# Side-chain variation in a minibinder against a bacterial glutaredoxin domain

The target was a glutaredoxin domain-containing protein from Alphaproteobacteria. Its site comprised a loop, the adjoining strands and a helical region near the C-terminus, all faced by an 82-residue helical minibinder. No binding measurements enter this account; every structure and effect is a computed prediction.

Target sequence: MGVEIYTKDSCMFCKKAKEMFQENGIPYQEHDVSTVAKFKAMQDRITGAKTVPQIIIDGHLIGGFEVLDAHKEAIFAKLKKTRASG

Starting binder: QLEKIYKKEAKEFIKELEKDKEKKKMFLYLVANGPHYFSQKFKYIEKNPKDKESLKILEYVKEAKLIWLIFVKEYIEYILSQ

Structure prediction before any mutation:
């Protein structure tokens, strides 16, 4: 249960995605896929993915940075509600 | 605005994904890769504006991307509410 982000070294949008979760106080697990083998493992889970970042929340694919950014208010509002301490 | 026009259709589409594994697979492929393909299409059209039809195609692609984002938003709201 949580946020997973697939990333590569030297990936600007990967950095931006991680910063967005950090600024909103939402912890995430990072999966480095900078090797061919690890990238193929990501593609087995996220069929046909051609790019990073790829973001998974509670086991569900959200997409990459542009999707995250376009829907960030809704995404973070729901994440903060499900993690609310009151 | 486009969201008000397409919101009901998007919700109905998301419900159909639960019944159709192949359609869900195709949709998730577009979730993973859609922005990449839209960006490549925009760059190509903007570098090769040849006539009035190219400009119409560019505006269609921009609208299609906005509609796609509406469908993705409804999907995200659905899965996050589970």

In the starting model, the binder's second helix lay against target Gly48 to Thr51, Gln54, Leu61 and Glu66. Its third helix reached target His60, Ile62 and the helical stretch from Glu66 to Lys78. Each mutant was made from, and compared with, the best design so far, called the template. Mutated positions always belong to the binder.

## The charged residues Lys50 and Glu66 of the target

With lysine in place of Tyr37, predicted engagement of the target waned. The tyrosine had rested against target Lys50, whereas the lysine found no steady partner, and may have been disfavored beside another positive charge. New hydrogen bonds, from binder Tyr29 to target Lys50 and from binder Tyr75 to the backbone of target Leu61, did not compensate.

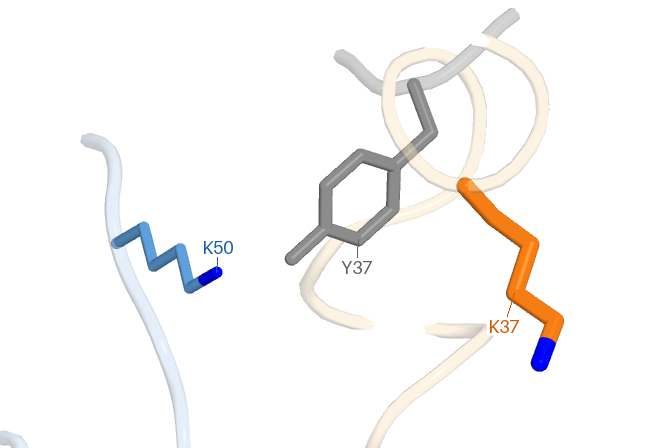
Lysine in place of Tyr37 near target Lys50, with the old side chain gray, the new one orange and target residues blue. Throughout, dashed lines are the polar contacts of just the one model drawn; the text goes by what most predictions agree on, which may be fewer bonds.

Arginine in place of Lys65 left predicted binding essentially unchanged. Both residues formed a salt bridge with target Glu66, suggesting that either positive group could serve here. The starting design remained the template.

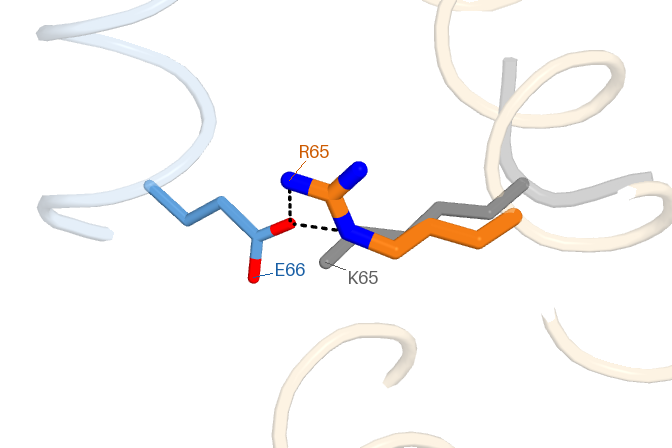
Arginine in place of Lys65, shown with target Glu66.

## The second helix against the target's loop and strands

The mutant with glutamate in place of Ala32 seemingly had a far lower predicted affinity than the template. The alanine had nestled against target Ala49, its backbone hydrogen-bonded to target Gln54. With glutamate, the binder could not be placed reliably, perhaps because so close an approach left no room for a long, charged side chain.

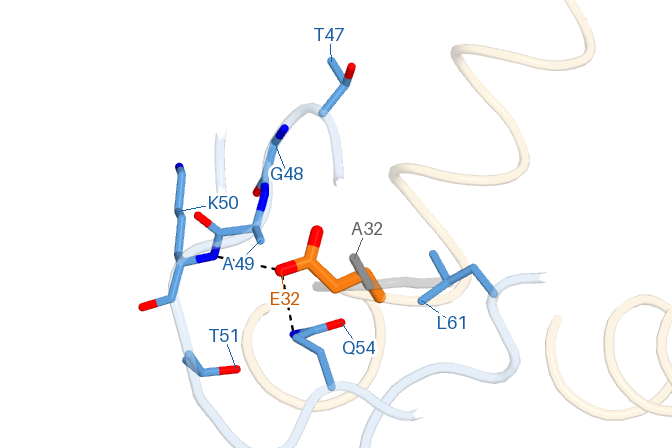
Glutamate in place of Ala32, with target Thr47 to Thr51, Gln54 and Leu61.

When arginine in place of Ala32 was combined with methionine in place of Leu80, modelled engagement fell sharply. Leu80, on the third helix, had touched target Ile57 and Lys78, but the mutant gave no dependable arrangement to compare. The mutations could not be separated, although failure with either charge at position 32 pointed toward size as the difficulty.

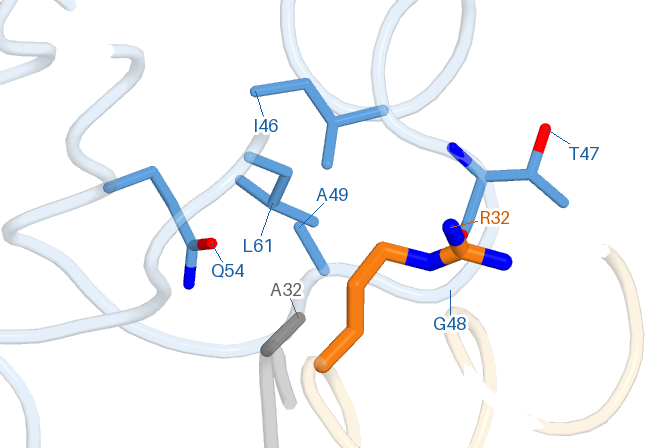
Arginine in place of Ala32, with target Ile46 to Ala49, Gln54 and Leu61.

Serine in place of Ala32, together with alanine in place of Pro35, was predicted to weaken binding. Serine preserved the backbone hydrogen bond to target Gln54 but lost the contact with target Ala49, while Ala35 met target Glu66 as the proline had. Binder Tyr75 again bonded to the target Leu61 backbone. Even a small hydroxyl may have been awkward at position 32, though the pair did not isolate its effect.

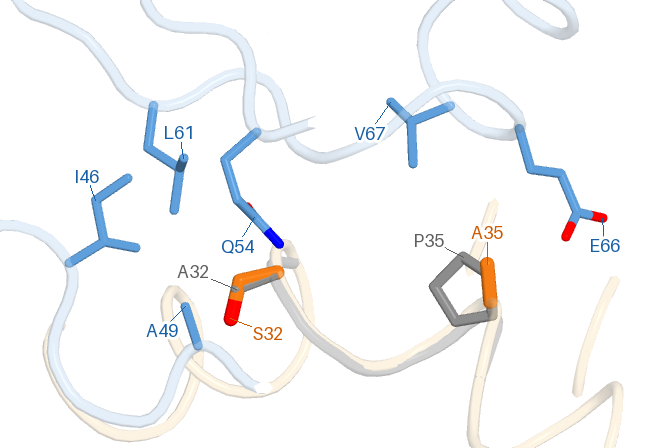
Serine in place of Ala32 and alanine in place of Pro35, with target Ala49, Gln54, Leu61 and Glu66.

With tryptophan in place of Tyr37, computed affinity appeared about the same as the template's. Like lysine, tryptophan failed to maintain the contact with target Lys50. Loss of that contact alone was therefore unlikely to explain the lysine result, for which added charge or loss of the aromatic ring remained plausible causes.

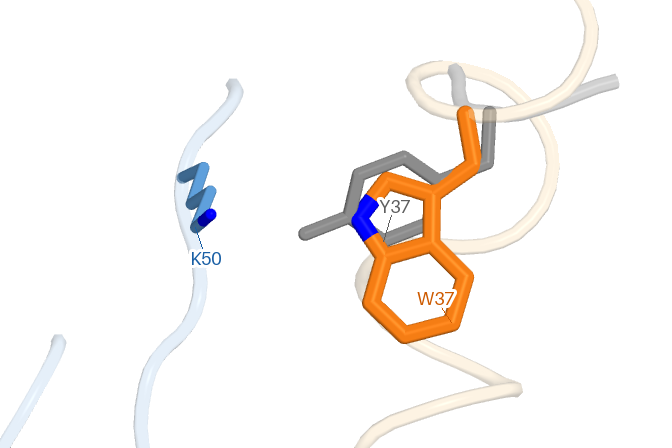
Tryptophan in place of Tyr37, shown with target Lys50.

## Around target Leu61, His71 and Gly48

Tyrosine in place of Leu28 and histidine in place of Leu69 together reduced predicted engagement. Tyr28 still lay against target Leu61. Leu69 had touched target Ala70 and bonded through its backbone to target His71, whereas His69 leaned on and hydrogen-bonded to His71. Binder Lys73 lost target His71 and binder Ile76 lost target Ile62, despite gains elsewhere that included a backbone hydrogen bond between binder Val31 and target Gly64. The third helix may have settled less favorably, but neither mutation could be singled out.

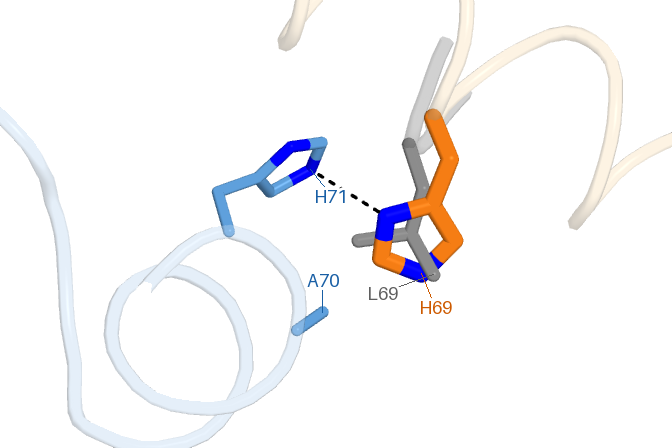
Histidine in place of Leu69, with target Ala70 and His71.

Phenylalanine in place of Leu28, with asparagine in place of Tyr29, had little effect on modelled binding. Phe28 only grazed target Leu61, and Asn29 merely brushed target Thr47 and Gly48, where the tyrosine had lain against Gly48. Along the third helix, some contacts were lost while binder Ile76 gained target Val67 and binder Leu80 gained target Ala74. These shifts may have offset the looser fit.

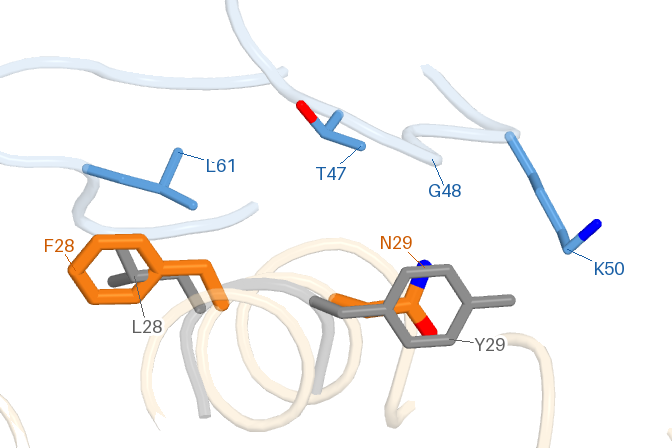
Asparagine in place of Tyr29 and phenylalanine in place of Leu28, with target Thr47, Gly48, Lys50 and Leu61.

For the mutant carrying phenylalanine in place of Tyr29 and threonine in place of Ala32, predicted affinity was lower than the template's. Phe29 stayed against target Gly48, but Thr32 lost the Ala49 contact and the Gln54 hydrogen bond, making only glancing contact with the target. Binder Val31 parted from target Leu61, and binder Asn33 from target Lys50. The branched threonine might have held this turn of helix away from the surface.

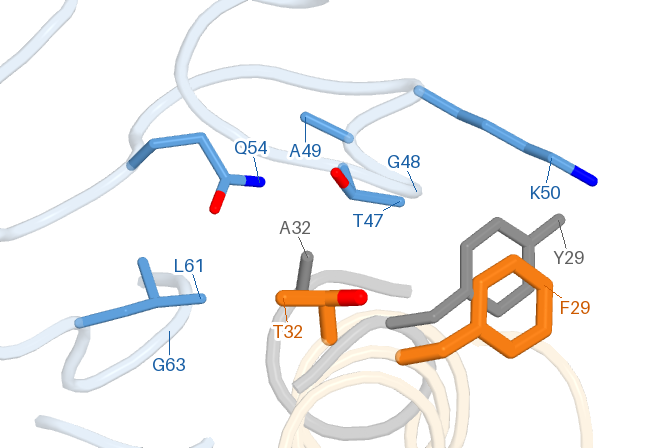
Threonine in place of Ala32 and phenylalanine in place of Tyr29, with target Gly48, Ala49, Lys50, Gln54 and Leu61.

With phenylalanine in place of Tyr29 alone, predicted engagement persisted much as before. The ring covered target Gly48 with or without its hydroxyl. This implicated threonine at position 32 in the preceding loss.

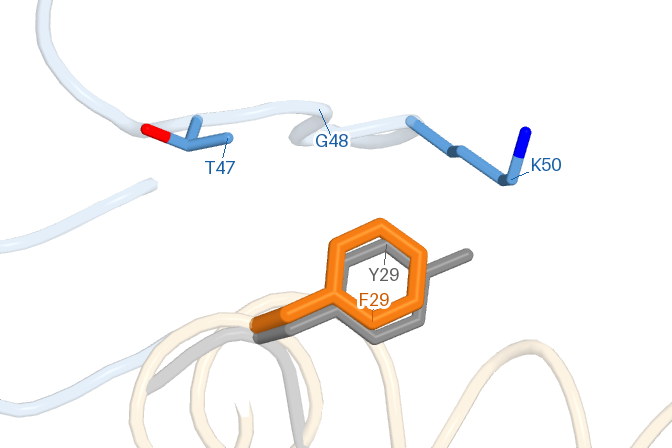
Phenylalanine in place of Tyr29, with target Thr47, Gly48 and Lys50.

Histidine in place of Tyr29, paired with aspartate in place of Asn33, left computed binding about the same. His29 lay across target Thr47 and Gly48. Asn33 had hydrogen-bonded to the backbone of target Gly48 and Lys50; aspartate, which lacks the amide donor, instead touched Gly48 and formed a salt bridge with Lys50. The helix gained other loop contacts, but binder Leu28 left target Leu61 and binder Pro35 left target Glu66. One set of interactions had apparently been traded for a comparable one.

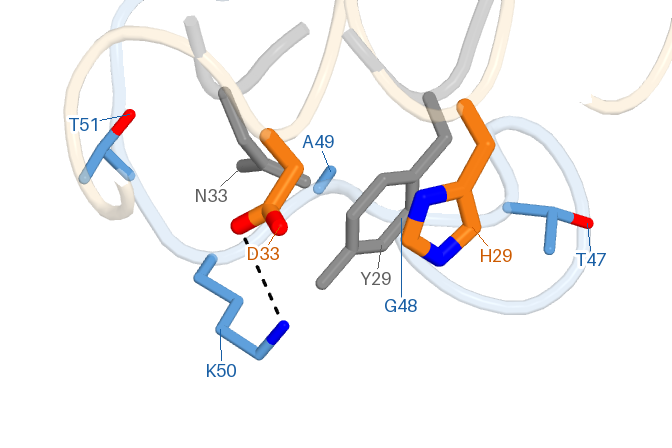
Aspartate in place of Asn33 and histidine in place of Tyr29, with target Thr47 to Thr51.

Given leucine in place of Ala32 and aspartate in place of Asn33, the binder's predicted affinity seemed far below the template's. Its position on the target became too uncertain for contacts to be assigned. Because Asp33 had just been tolerated in another pairing, leucine was the likelier cause, suggesting that even nonpolar bulk did not fit beside target Ala49.

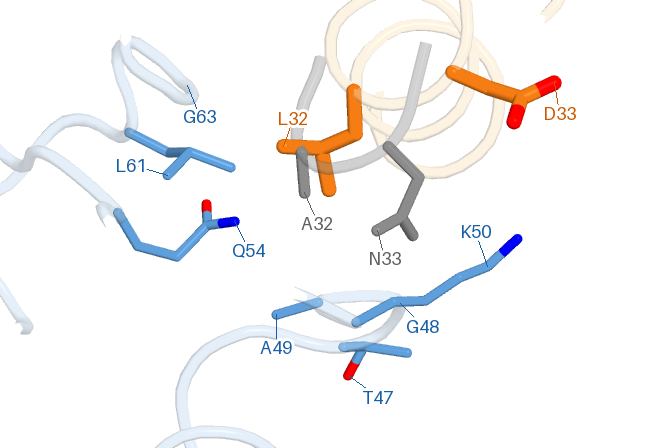
Leucine in place of Ala32 and aspartate in place of Asn33, with target Gly48, Ala49, Lys50, Gln54 and Leu61.

With tryptophan in place of Tyr29, modelled engagement held roughly steady. The larger ring also rested on target Gly48, and the distant binder Leu80 acquired a backbone hydrogen bond to target Lys78. Glycine leaves its backbone exposed, which probably accommodated rings of several sizes. The template was still the starting design.

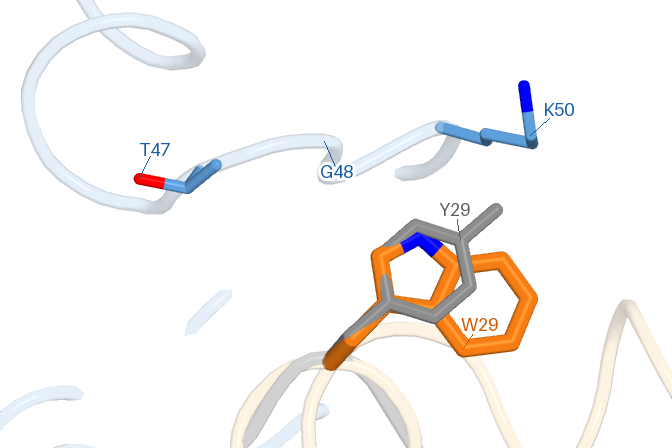
Tryptophan in place of Tyr29, with target Thr47, Gly48 and Lys50.

## The second helix beside target Glu66 and Leu61

Alanine in place of Pro35, introduced alone, was predicted to strengthen binding, and this mutant became the template. Both residues touched target Glu66, so the contacts did not explain the gain. Proline lacks a backbone amide hydrogen and can strain a helix, and alanine may have allowed a more favorable conformation. The result also implicated Ser32 in the earlier double mutant's decline.

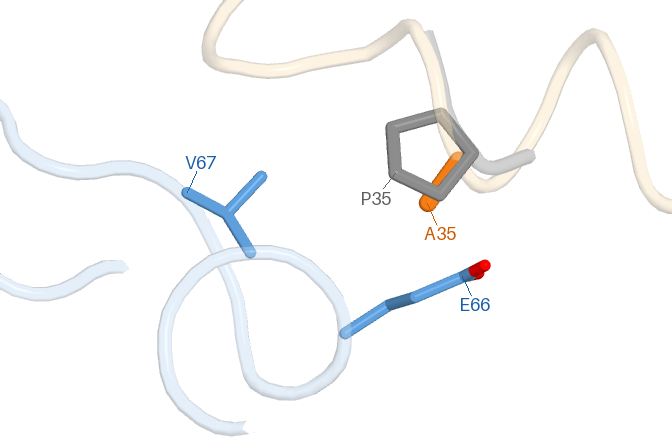
Alanine in place of Pro35, with target Glu66 and Val67.

With tyrosine in place of Leu28 and leucine in place of Tyr29, expected affinity was far lower than that of the Ala35 template. Tyr28 contacted target Leu61 more fully than Leu28 now did, Leu29 kept target Gly48, and binder Tyr75 bonded to the Leu61 backbone. Only the contact between binder Asn33 and target Ala49 disappeared, which hardly explained so large a decline. Tyr28 had now featured in two unfavorable pairs, though never alone.

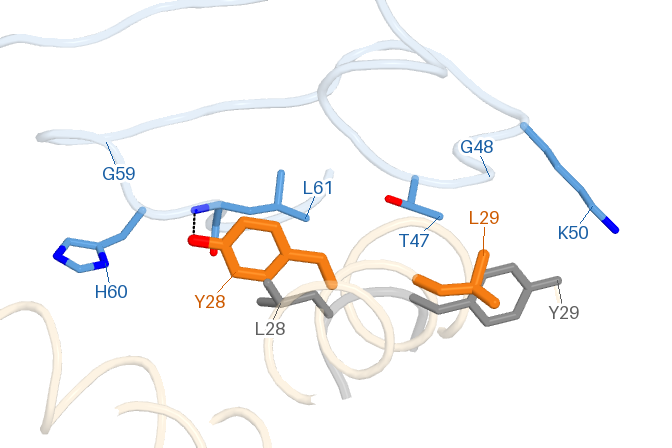
Leucine in place of Tyr29 and tyrosine in place of Leu28, with target Gly48, Lys50, His60 and Leu61.

## The third helix and the vicinity of target Thr51

With asparagine in place of Ile79, predicted engagement remained much the same, and the template was retained. Either side chain lay against target His60, suggesting that this partly polar neighbor did not require a hydrophobic partner.

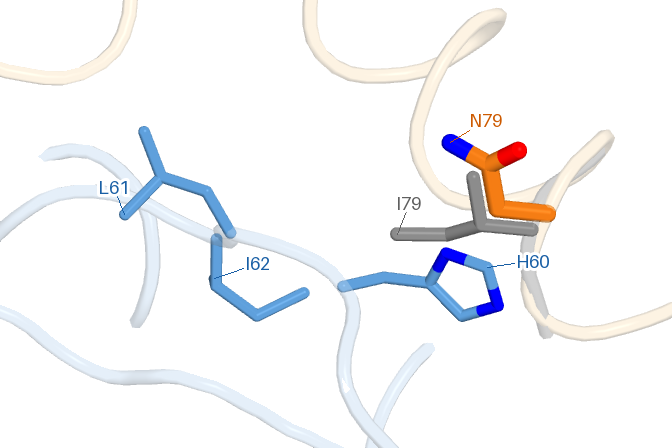
Asparagine in place of Ile79, with target His60, Leu61 and Ile62.

Glutamate in place of Ile57, combined with alanine in place of Leu69, strengthened predicted binding, and both mutations entered the template. Binder position 57 had no lasting target contact before or after, and Ala69 gave up the leucine's backbone hydrogen bond to target His71. Binder Tyr75 now rested on target Leu61 and bonded to its backbone, while binder Ile76 exchanged target Ile75 for Val67. A smaller residue at 69 may have let the helix seat better, or Glu57 may have helped indirectly; their contributions were not separated. The Tyr75 hydrogen bond had also appeared in poorer mutants and was unlikely to be sufficient.

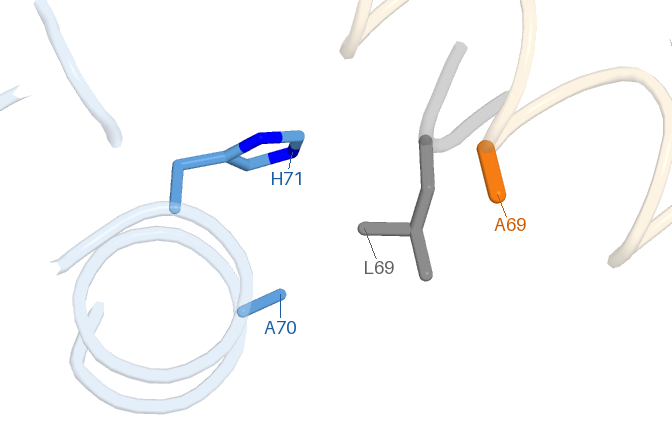
Alanine in place of Leu69, with target Ala70 and His71.

For aspartate in place of His36, computed affinity appeared to match the template's, and the mutation was not carried forward. Both residues touched target Thr51, so this contact seemed to need neither a ring nor a particular charge.

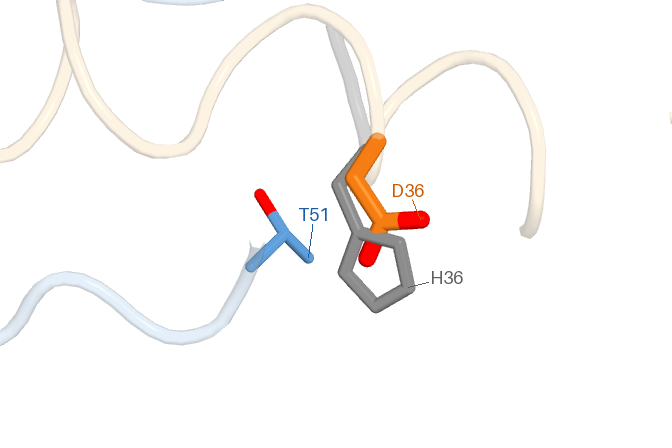
Aspartate in place of His36, shown with target Thr51.

## The complex as a whole

The best design carried alanine in place of Pro35, glutamate in place of Ile57 and alanine in place of Leu69. Its predicted binding was far better than that of the starting design, and its interface was modelled with confidence.

Final binder: QLEKIYKKEAKEFIKELEKDKEKKKMFLYLVANGAHYFSQKFKYIEKNPKDKESLKELEYVKEAKLIWAIFVKEYIEYILSQ

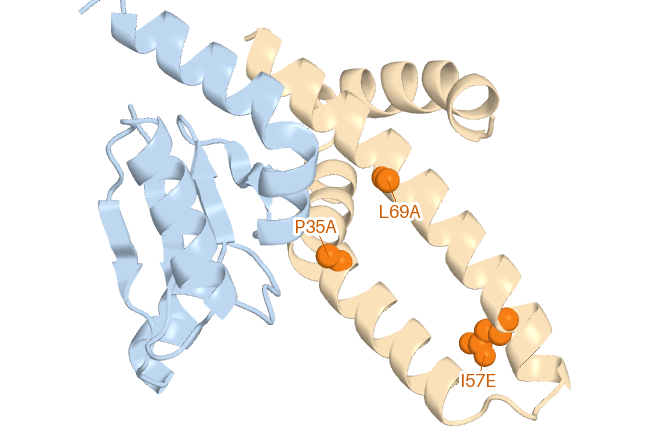
The final complex, with the target pale blue, the binder pale orange and side chains differing from the start as orange spheres.

## Requirements of the site

The predictions favored, above all, alanine at binder position 32, close against target Ala49 and backbone-bonded to Gln54. Every replacement fared worse, with glutamate, arginine and leucine mutants suffering most. Beside it, binder Asn33 bonded to the target loop's backbone, although aspartate was tolerated alongside His29. Position 29 accepted several aromatic rings over target Gly48, and alanine was preferred to proline at position 35.

A largely nonpolar surface carried the rest of the modelled interface. Binder Leu28, Val31 and Tyr75 gathered around target Leu61; binder Trp68, Val72 and Ile76 covered target Val67; and binder Leu80 met target Ala74, Ile75 and Lys78. Most of these were never varied, so their importance was inferred from the structure. Ala69 and Glu57 were favored as a pair, while positions 36, 65 and 79 each tolerated the alternative tried.

The predictions argued against anything larger than alanine at 32, proline at 35 and lysine at 37. Less certainly, since they occurred only in pairs, they disfavored tyrosine at 28, leucine at 29 and histidine at 69. Overall, they favored small side chains where the helices approached the target closely, flanked by nonpolar packing and hydrogen bonds to the target's backbone.